Reshaping a nanobody against an Aneurinibacillus exonuclease domain-containing protein

The surface that the nanobody covered on its target, an exonuclease domain-containing protein from Aneurinibacillus, combined a strand with accessible backbone, the loop leading into it and a hydrophobic stretch of helix, with acidic side chains nearby. All structures here were modeled, so every effect on binding should be read as a prediction rather than a measurement.

Target sequence: MKHITTNWYKEKPVLDPQLIKEIQCMTETVREQAYPDRHLRNMRFIIFDTETTGFHPYAGDEIISIGAVIIENGQIQENNFFHEYICPTVSIPPVVTKLTGITDNDVQNAPPPLPVLHKFLHFIGENYLVAHCADFDMNFLNSKLKKLCKTKLYNPVIDTMTLAYHLLPTNKSYGLDMLLKQHEIKVEGRHTALGDAVMTADLYVRFIEELERRGIHTLHSLESYIKSMHLLRRRTESGYASL

Starting nanobody: QVQLQESGGGLVMTGGSLRLSCAVSGRTLDRYLMAWFRQAPGKEREFVSGMVMSGLLSYSADSVKDRFTISRDKTKNTVYLQMNSLKPEDTAVYYCAALGPGSTGRLGELNPNYYWGQGTQVTVSS

Modelled complex:
Amino acid sequence: MKHITTNWYKEKPVLDPQLIKEIQCMTETVREQAYPDRHLRNMRFIIFDTETTGFHPYAGDEIISIGAVIIENGQIQENNFFHEYICPTVSIPPVVTKLTGITDNDVQNAPPPLPVLHKFLHFIGENYLVAHCADFDMNFLNSKLKKLCKTKLYNPVIDTMTLAYHLLPTNKSYGLDMLLKQHEIKVEGRHTALGDAVMTADLYVRFIEELERRGIHTLHSLESYIKSMHLLRRRTESGYASL
Amino acid sequence: QVQLQESGGGLVMTGGSLRLSCAVSGRTLDRYLMAWFRQAPGKEREFVSGMVMSGLLSYSADSVKDRFTISRDKTKNTVYLQMNSLKPEDTAVYYCAALGPGSTGRLGELNPNYYWGQGTQVTVSS
Repeated sequence: MKHITTNWYKEKPVLDPQLIKEIQCMTETVREQAYPDRHLRNMRFIIFDTETTGFHPYAGDEIISIGAVIIENGQIQENNFFHEYICPTVSIPPVVTKLTGITDNDVQNAPPPLPVLHKFLHFIGENYLVAHCADFDMNFLNSKLKKLCKTKLYNPVIDTMTLAYHLLPTNKSYGLDMLLKQHEIKVEGRHTALGDAVMTADLYVRFIEELERRGIHTLHSLESYIKSMHLLRRRTESGYASL
Repeated sequence: QVQLQESGGGLVMTGGSLRLSCAVSGRTLDRYLMAWFRQAPGKEREFVSGMVMSGLLSYSADSVKDRFTISRDKTKNTVYLQMNSLKPEDTAVYYCAALGPGSTGRLGELNPNYYWGQGTQVTVSS
């Protein structure tokens, strides 16, 4: 069996107790945050995406990139973004490099997870998070936060795939590529964390506009809409295997 | 390693236009922050215009935002700065700059990790 590729990463994650304590304090502050009802257009959202070495955060796959942008007042902040590489403990599989363009050379001098997660927590603050297929990204982030810091993210999360599922019920699929094409969003930087975050943000702004046309203007009405539609579709979809 | 080569500078009359080019080699543009900076004699290097993810995010300095446009050509791996309505104050050496992925930041800020081209002179005469 191959011992892994020619570019073994030599640097281990740094377990700085001060960074761990700061991360724990930041996540606890968010845990205690109350979110009053507000118009969606007056809210600040952090739209993010990750790139990983695989699909299984609990079986050794790792985050190698985080990208994020800010929507404020219904608009993407074009000059303010998060985009970091993270050095993994293993070589990047060739199939991942083919998809993402990220090579071992790109990440070998990148910081370990802890400093990057610390910077990411500062960037997101107490804001709502938005991602496409958000459980995937949250599982990877929380796997690292639990392992290294014994905490997790407590920011509330909106999944644009879930929104698409309810807003576009006749679609046969809800993948990002399909939705970008359907909404005529220019595709650039696909399979990069920042590129996908920006394109997801564009999609999310359009979904906010559609929600407003349906009379859904506020945070709490959006949350009620998602909950009600999820329950309704579960009642009409029988016997679905849980995997 | 990224290598940058600017071209398209020259002498132009007030009110005229120029298009600067920055040929990028060694890496594809898609993953880099690309920016134009300029430096007039006796002044510090200042930001002009920049883009990330091949233009999905772009930003220009207030002094030029209505006159200058950054863009790129995927097939030529080249970044452009279209400069319209040129003024004598735009006279400077213009530098193409690139910043690799993993650089959280703001367009408009200098970063010690920028790769720089050699520069191209733009002179705007009355």

Numbering runs sequentially along each chain, without an antibody scheme. At the start, the binder's CDR3 made backbone hydrogen bonds with target Asn79, Phe81 and His83, while CDR2 covered target Leu194 and Val198. Framework residues Arg72 and Lys74 formed salt bridges with target Glu188. Each candidate carried replacements in the binder and was compared with the parent sequence, the best design up to that point.

The first candidate carried p.Leu33Phe in CDR1, where the leucine rested against target Phe81. With this replacement, the nanobody was probably a weaker binder than the parent sequence, which was retained. Phe33 still met Phe81, and binder Arg31 gained a hydrogen bond to the backbone of target Gly101. These contacts did not explain the decline, though the rigid ring may have fitted less comfortably.

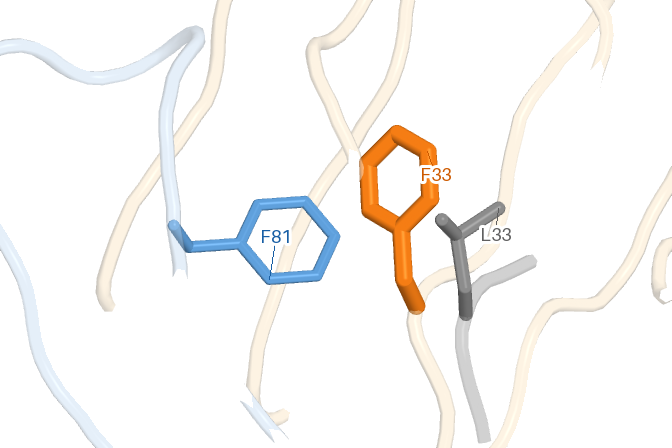
Binder p.Leu33Phe beside target Phe81, with the old side chain gray, the new one orange and the target blue. Here and below, any dashes link polar atoms that lie close in one sampled model; a bond that most other predictions lack is treated as absent in the text.

Next, p.Gly108Ser altered a CDR3 glycine that had no persistent target contact. Its predicted effect on binding was favorable, and it entered the parent sequence. Ser108 hydrogen-bonded to target Asn79 through backbone and side chain, and binder Leu107 gained contacts with target Asn79 and Phe81, although binder Thr104 lost a backbone bond to target His83. A small hydroxyl suits an asparagine amide and probably helped anchor the loop.

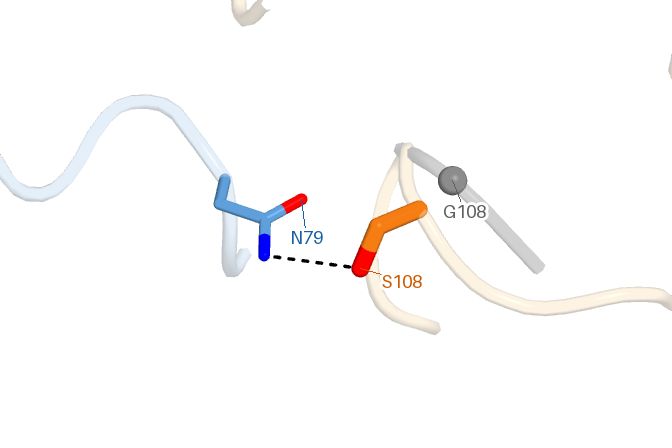
Binder p.Gly108Ser beside target Asn79.

The next candidate combined p.Arg31Lys in CDR1 with p.Gly105Thr in CDR3. Arg31 had hydrogen-bonded to the target's Tyr85 and Gly101 backbone and paired with its Asp106, while Gly105 had bonded to the backbone of target Phe81. Together the replacements rendered the nanobody more potent in predicted binding, and both were kept. Lys31 preserved the Gly101 bond and Asp106 salt bridge, and Thr105 retained the backbone bond while reaching target Phe123. Extra nonpolar contact may have helped, but neither replacement was tested alone.

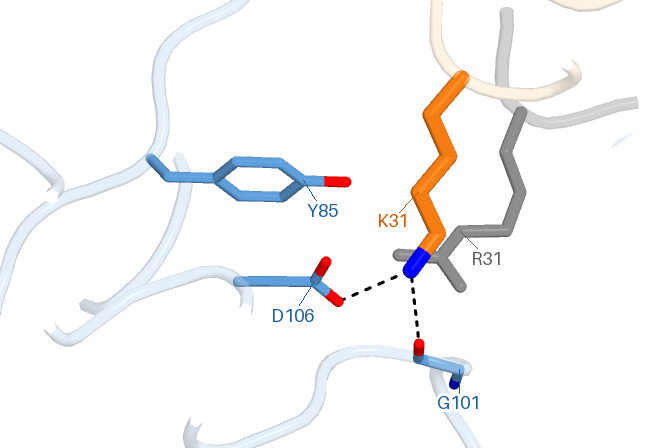
Binder p.Arg31Lys with target Tyr85, Gly101 and Asp106.

The replacements p.Gly55Val in CDR2 and p.Ser103Arg in CDR3 changed residues with no lasting hold on the target. Carrying both, the nanobody was probably a stronger binder, and it became the parent sequence. Val55 settled against target Leu194 and Gly195, whereas Arg103 found no regular partner. Valine plausibly suited the helix surface left open by the target's glycine, although the credit could not be divided between the replacements.

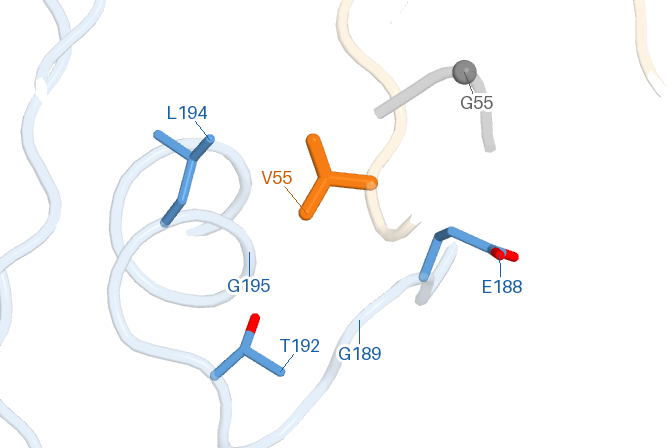
Binder p.Gly55Val near target Thr192, Leu194 and Gly195, with the old binder laid onto the new pose.

In CDR3, p.Pro101Leu replaced a proline that lay against target Tyr85. Its computed effect on binding was unfavorable, and the proline stayed. Leu101 reached target Phe81, His83 and Leu194, but binder Gly102 lost its backbone bond to His83, and binder Thr105 left target Phe123. Proline's constraint on the loop may have been worth more than the added hydrophobic contact.

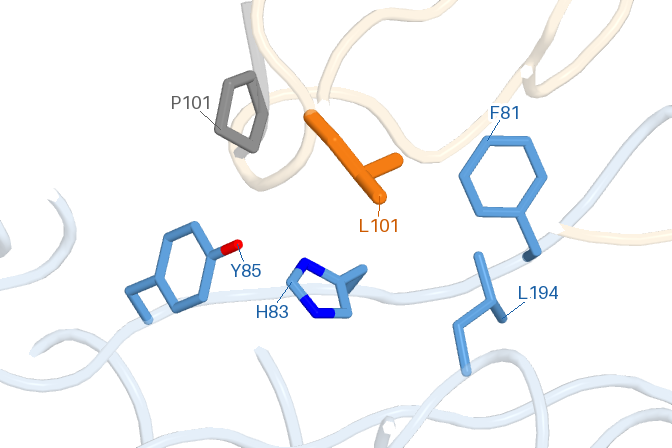
Binder p.Pro101Leu with target Phe81, His83, Tyr85 and Leu194.

Another candidate joined p.Val55Tyr and p.Leu57Tyr in CDR2 with p.Arg106Met in CDR3. Val55 had touched target Leu194 and Gly195, Leu57 had touched target Glu78 and Phe81, and Arg106 had only grazed target Asn79 through Phe81. The set rendered the nanobody far less potent in predicted binding and was dropped. No reliable bound arrangement emerged, so crowding by the tyrosines was only a guess.

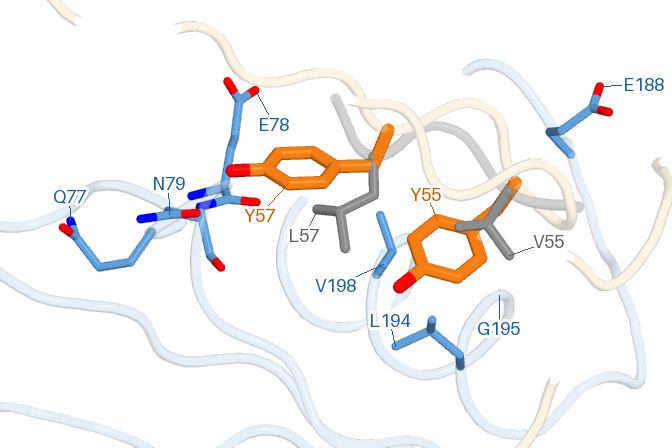
Binder p.Val55Tyr and p.Leu57Tyr, laid onto the parent's pose, near target Glu78, Leu194 and Val198.

On its own, p.Val55Pro changed the CDR2 valine lying on target Leu194 and Gly195. Carrying it, the nanobody was probably a much weaker binder, so valine remained. Pro55 kept those contacts and added target Val198, but neighboring binder Leu56 lost target Lys186 and Glu188. Proline restricts the backbone and lacks an amide hydrogen, which may have distorted this turn.

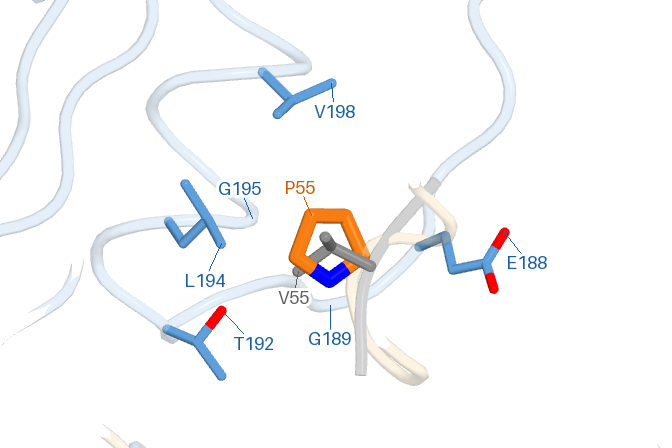
Binder p.Val55Pro near target Glu188, Leu194, Gly195 and Val198.

Also in CDR2, p.Val52Arg was paired with p.Leu57Tyr. Val52 had contacted target Phe81 and Leu194, and Leu57 target Glu78 and Phe81. The predicted effect on binding was strongly unfavorable, and neither was kept. Arg52 bonded to the backbone of target Asn79, and Tyr57 extended to target Ile76 and Val198. Both touched Phe81, but binder Leu33 and Leu107 lost it, suggesting that bulk or charge disturbed the cluster around that ring.

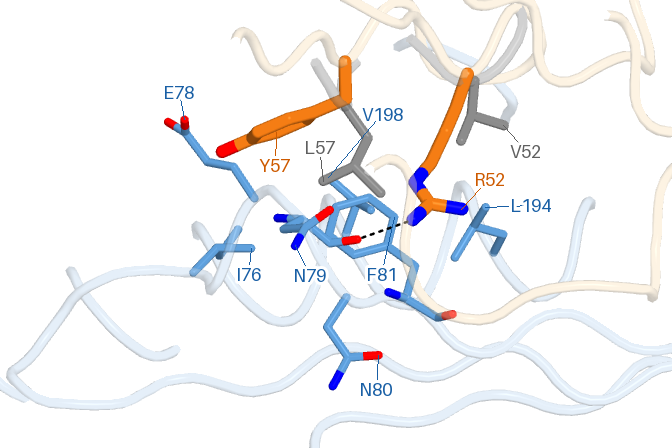
Binder p.Leu57Tyr and p.Val52Arg with target Ile76, Glu78, Asn79, Phe81 and Val198.

Then came p.Tyr59Phe in CDR2 with p.Gly102Arg and p.Leu107Val in CDR3. Tyr59 had leaned on target Glu78 and Asn79, Gly102 had shared a backbone bond with target His83, and Leu107 had bonded to Asn79 and touched target Phe81. These replacements rendered modeled binding far less potent and were discarded. The binder's placement was too uncertain to show why, though each had altered an existing point of contact.

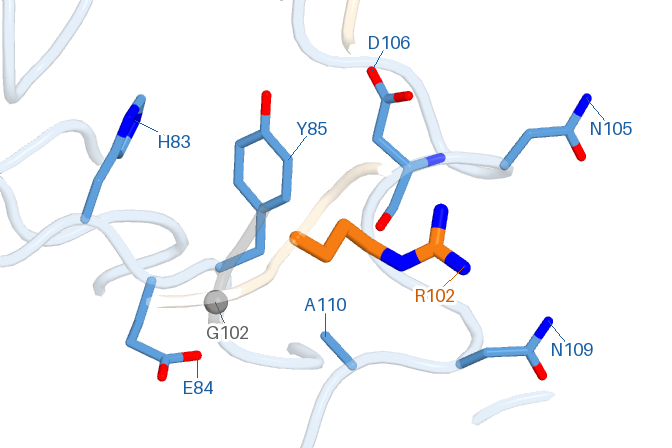
Binder p.Gly102Arg near target His83, Glu84, Tyr85 and Asp106.

The following candidate carried p.Leu57Met in CDR2 and p.Thr105Phe in CDR3. Leu57 had met target Glu78 and Phe81, while Thr105 had bonded to the Phe81 backbone and touched target Phe123. With this pair, the nanobody was probably a much weaker binder, and the parent sequence stood. Met57 kept leucine's partners, but Phe105 merely brushed target Asn79 and Phe81, without the backbone bond. The ring may have been too large for a site that accepted glycine and threonine, though methionine could have contributed.

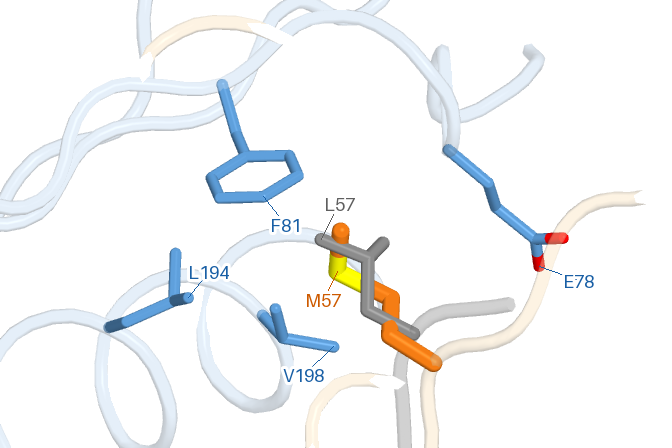
Binder p.Leu57Met with target Glu78, Phe81, Leu194 and Val198.

Next, p.Leu29Ile in CDR1 accompanied p.Gly100Asp and p.Arg106Thr in CDR3. Leu29 and Gly100 had lacked stable target contacts, and Arg106 had skimmed target Asn79 through Phe81. The computed effect on binding was favorable, and all three entered the parent sequence. Thr106 hydrogen-bonded to target Asn80, while Ile29 and Asp100 remained unengaged. Binder Pro101 shifted from target Tyr85 to Phe81 and His83, and binder Gly102 lost its His83 bond. A short polar side chain may have suited Asn80, but indirect effects of the other replacements were also possible.

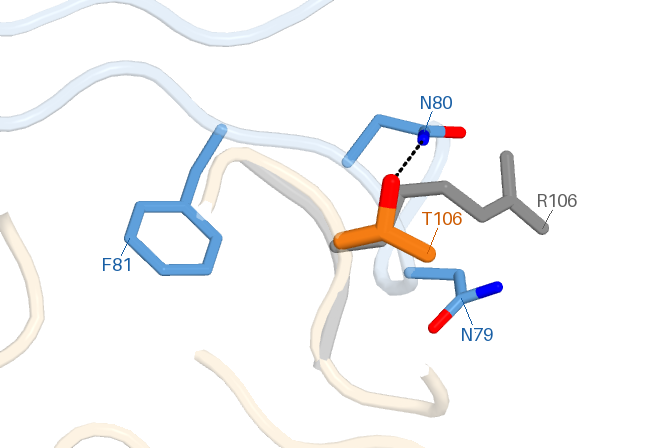
Binder p.Arg106Thr with target Asn79, Asn80 and Phe81.

A further candidate combined p.Met53Gly in CDR2 with p.Pro101Leu in CDR3. Met53 by then had no consistent target partner, and Pro101 lay on target Phe81 and His83. The pair rendered the nanobody far less potent in predicted binding and was set aside. Gly53 remained unengaged and Leu101 touched and hydrogen-bonded to His83, but binder Thr105 and Thr106 lost target Phe123 and Asn80, respectively. Removing proline may again have unsettled CDR3, with glycine perhaps loosening CDR2.

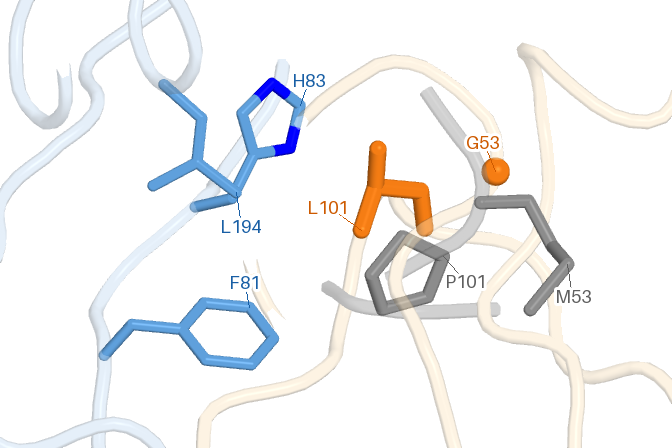
Binder p.Pro101Leu and p.Met53Gly with target Phe81, His83 and Leu194.

The replacement p.Tyr59Gln removed the CDR2 ring that rested on target Glu78 and Asn79. Carrying it, the nanobody was probably a much weaker binder, so tyrosine was retained. Gln59 touched only Asn79, and binder Leu33, Leu56 and Leu57 lost target Phe81, Lys186 and Val69, respectively. The broad ring likely supported the surrounding packing in a way that flexible glutamine could not.

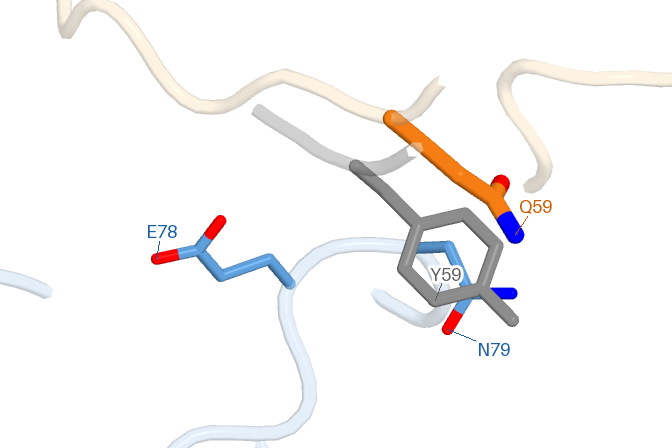
Binder p.Tyr59Gln with target Glu78 and Asn79.

The pair p.Met53Gly and p.Pro101Leu returned alongside p.Leu110Ile in CDR3. Of the old residues, only Pro101 had consistently touched the target, at Phe81 and His83. The predicted effect on binding was strongly unfavorable, and none was adopted. Leu101 again bonded to His83, and the contacts with target Phe123 and Asn80 again disappeared. Ile110, like Gly53, did not engage the target, and it apparently could not offset the other replacements.

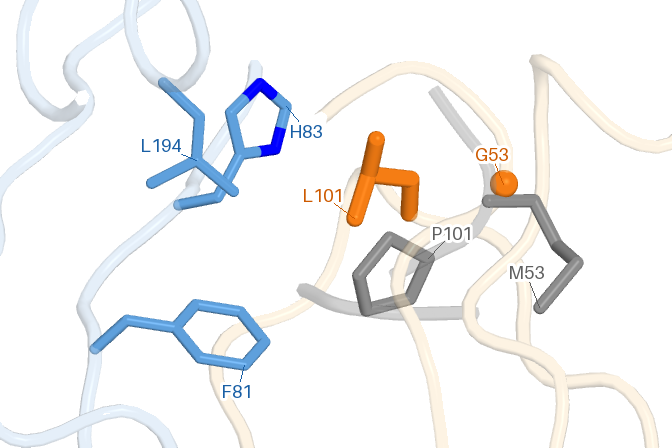
Binder p.Pro101Leu and p.Met53Gly in this candidate, near target Phe81, His83 and Leu194.

Farther along CDR3, p.Pro112Leu changed a proline with no sustained target contact. It rendered modeled binding far less potent, and the parent sequence was kept. No dependable pose was available to explain this, but the proline may have shaped the loop from outside the interface.

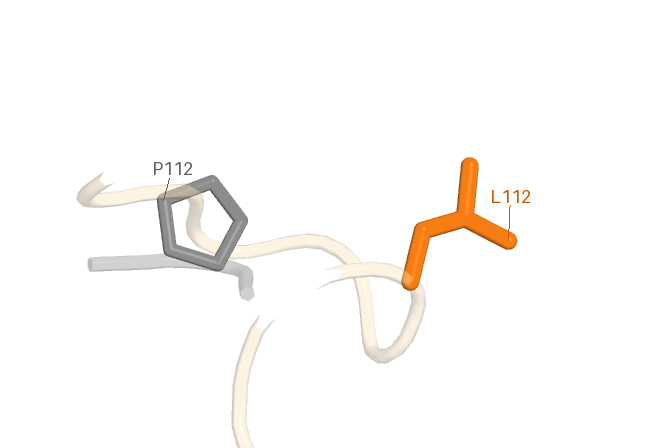
Binder p.Pro112Leu laid onto the parent's pose, with no target residue close enough to draw.

The best design carried p.Leu29Ile, p.Arg31Lys, p.Gly55Val, p.Gly100Asp, p.Ser103Arg, p.Gly105Thr, p.Arg106Thr and p.Gly108Ser. It was predicted to bind far better than the starting nanobody, and its interface was modeled with confidence.

Final sequence: QVQLQESGGGLVMTGGSLRLSCAVSGRTIDKYLMAWFRQAPGKEREFVSGMVMSVLLSYSADSVKDRFTISRDKTKNTVYLQMNSLKPEDTAVYYCAALDPGRTTTLSELNPNYYWGQGTQVTVSS

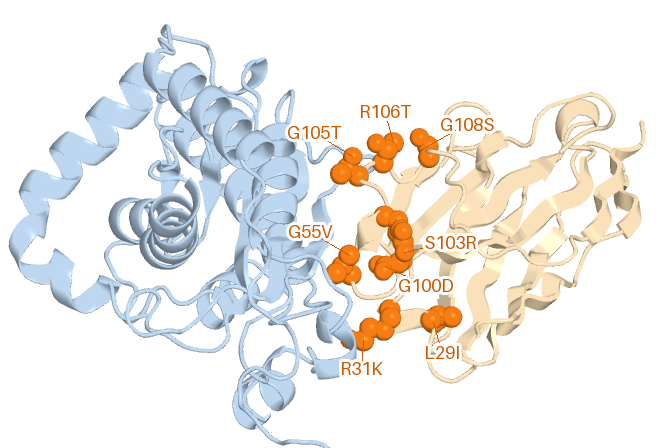
The whole final complex, with the target pale blue, the binder pale orange and side chains that differ from the start as orange spheres.

Against this target, the predictions favored compact nonpolar side chains around target Phe81, supplied by binder Leu33, Val52, Leu57, Pro101 and Leu107, with binder Val55 covering target Leu194 and Gly195. In CDR3 they favored small hydroxyl-bearing residues: Thr105 at the target's Phe81 backbone and Phe123, Thr106 at its Asn80, and Ser108 at its Asn79. Only the serine's benefit was isolated. The preferred design also kept an aromatic Tyr59 against target Glu78 and Asn79, and positive charges opposite the target's acids, with Lys31 at Asp106 and Arg72 and Lys74 at Glu188.

In the binder, the predictions disfavored phenylalanine at 33, proline at 55, glutamine at 59 and leucine in place of the prolines at 101 and 112. Bulkier residues at 52, 57, 102 and 105, and tyrosine at 55, also fared poorly, although only combinations tested them. Overall, the models favored new contacts that left the cluster around target Phe81 and the hold on the adjoining loop in place.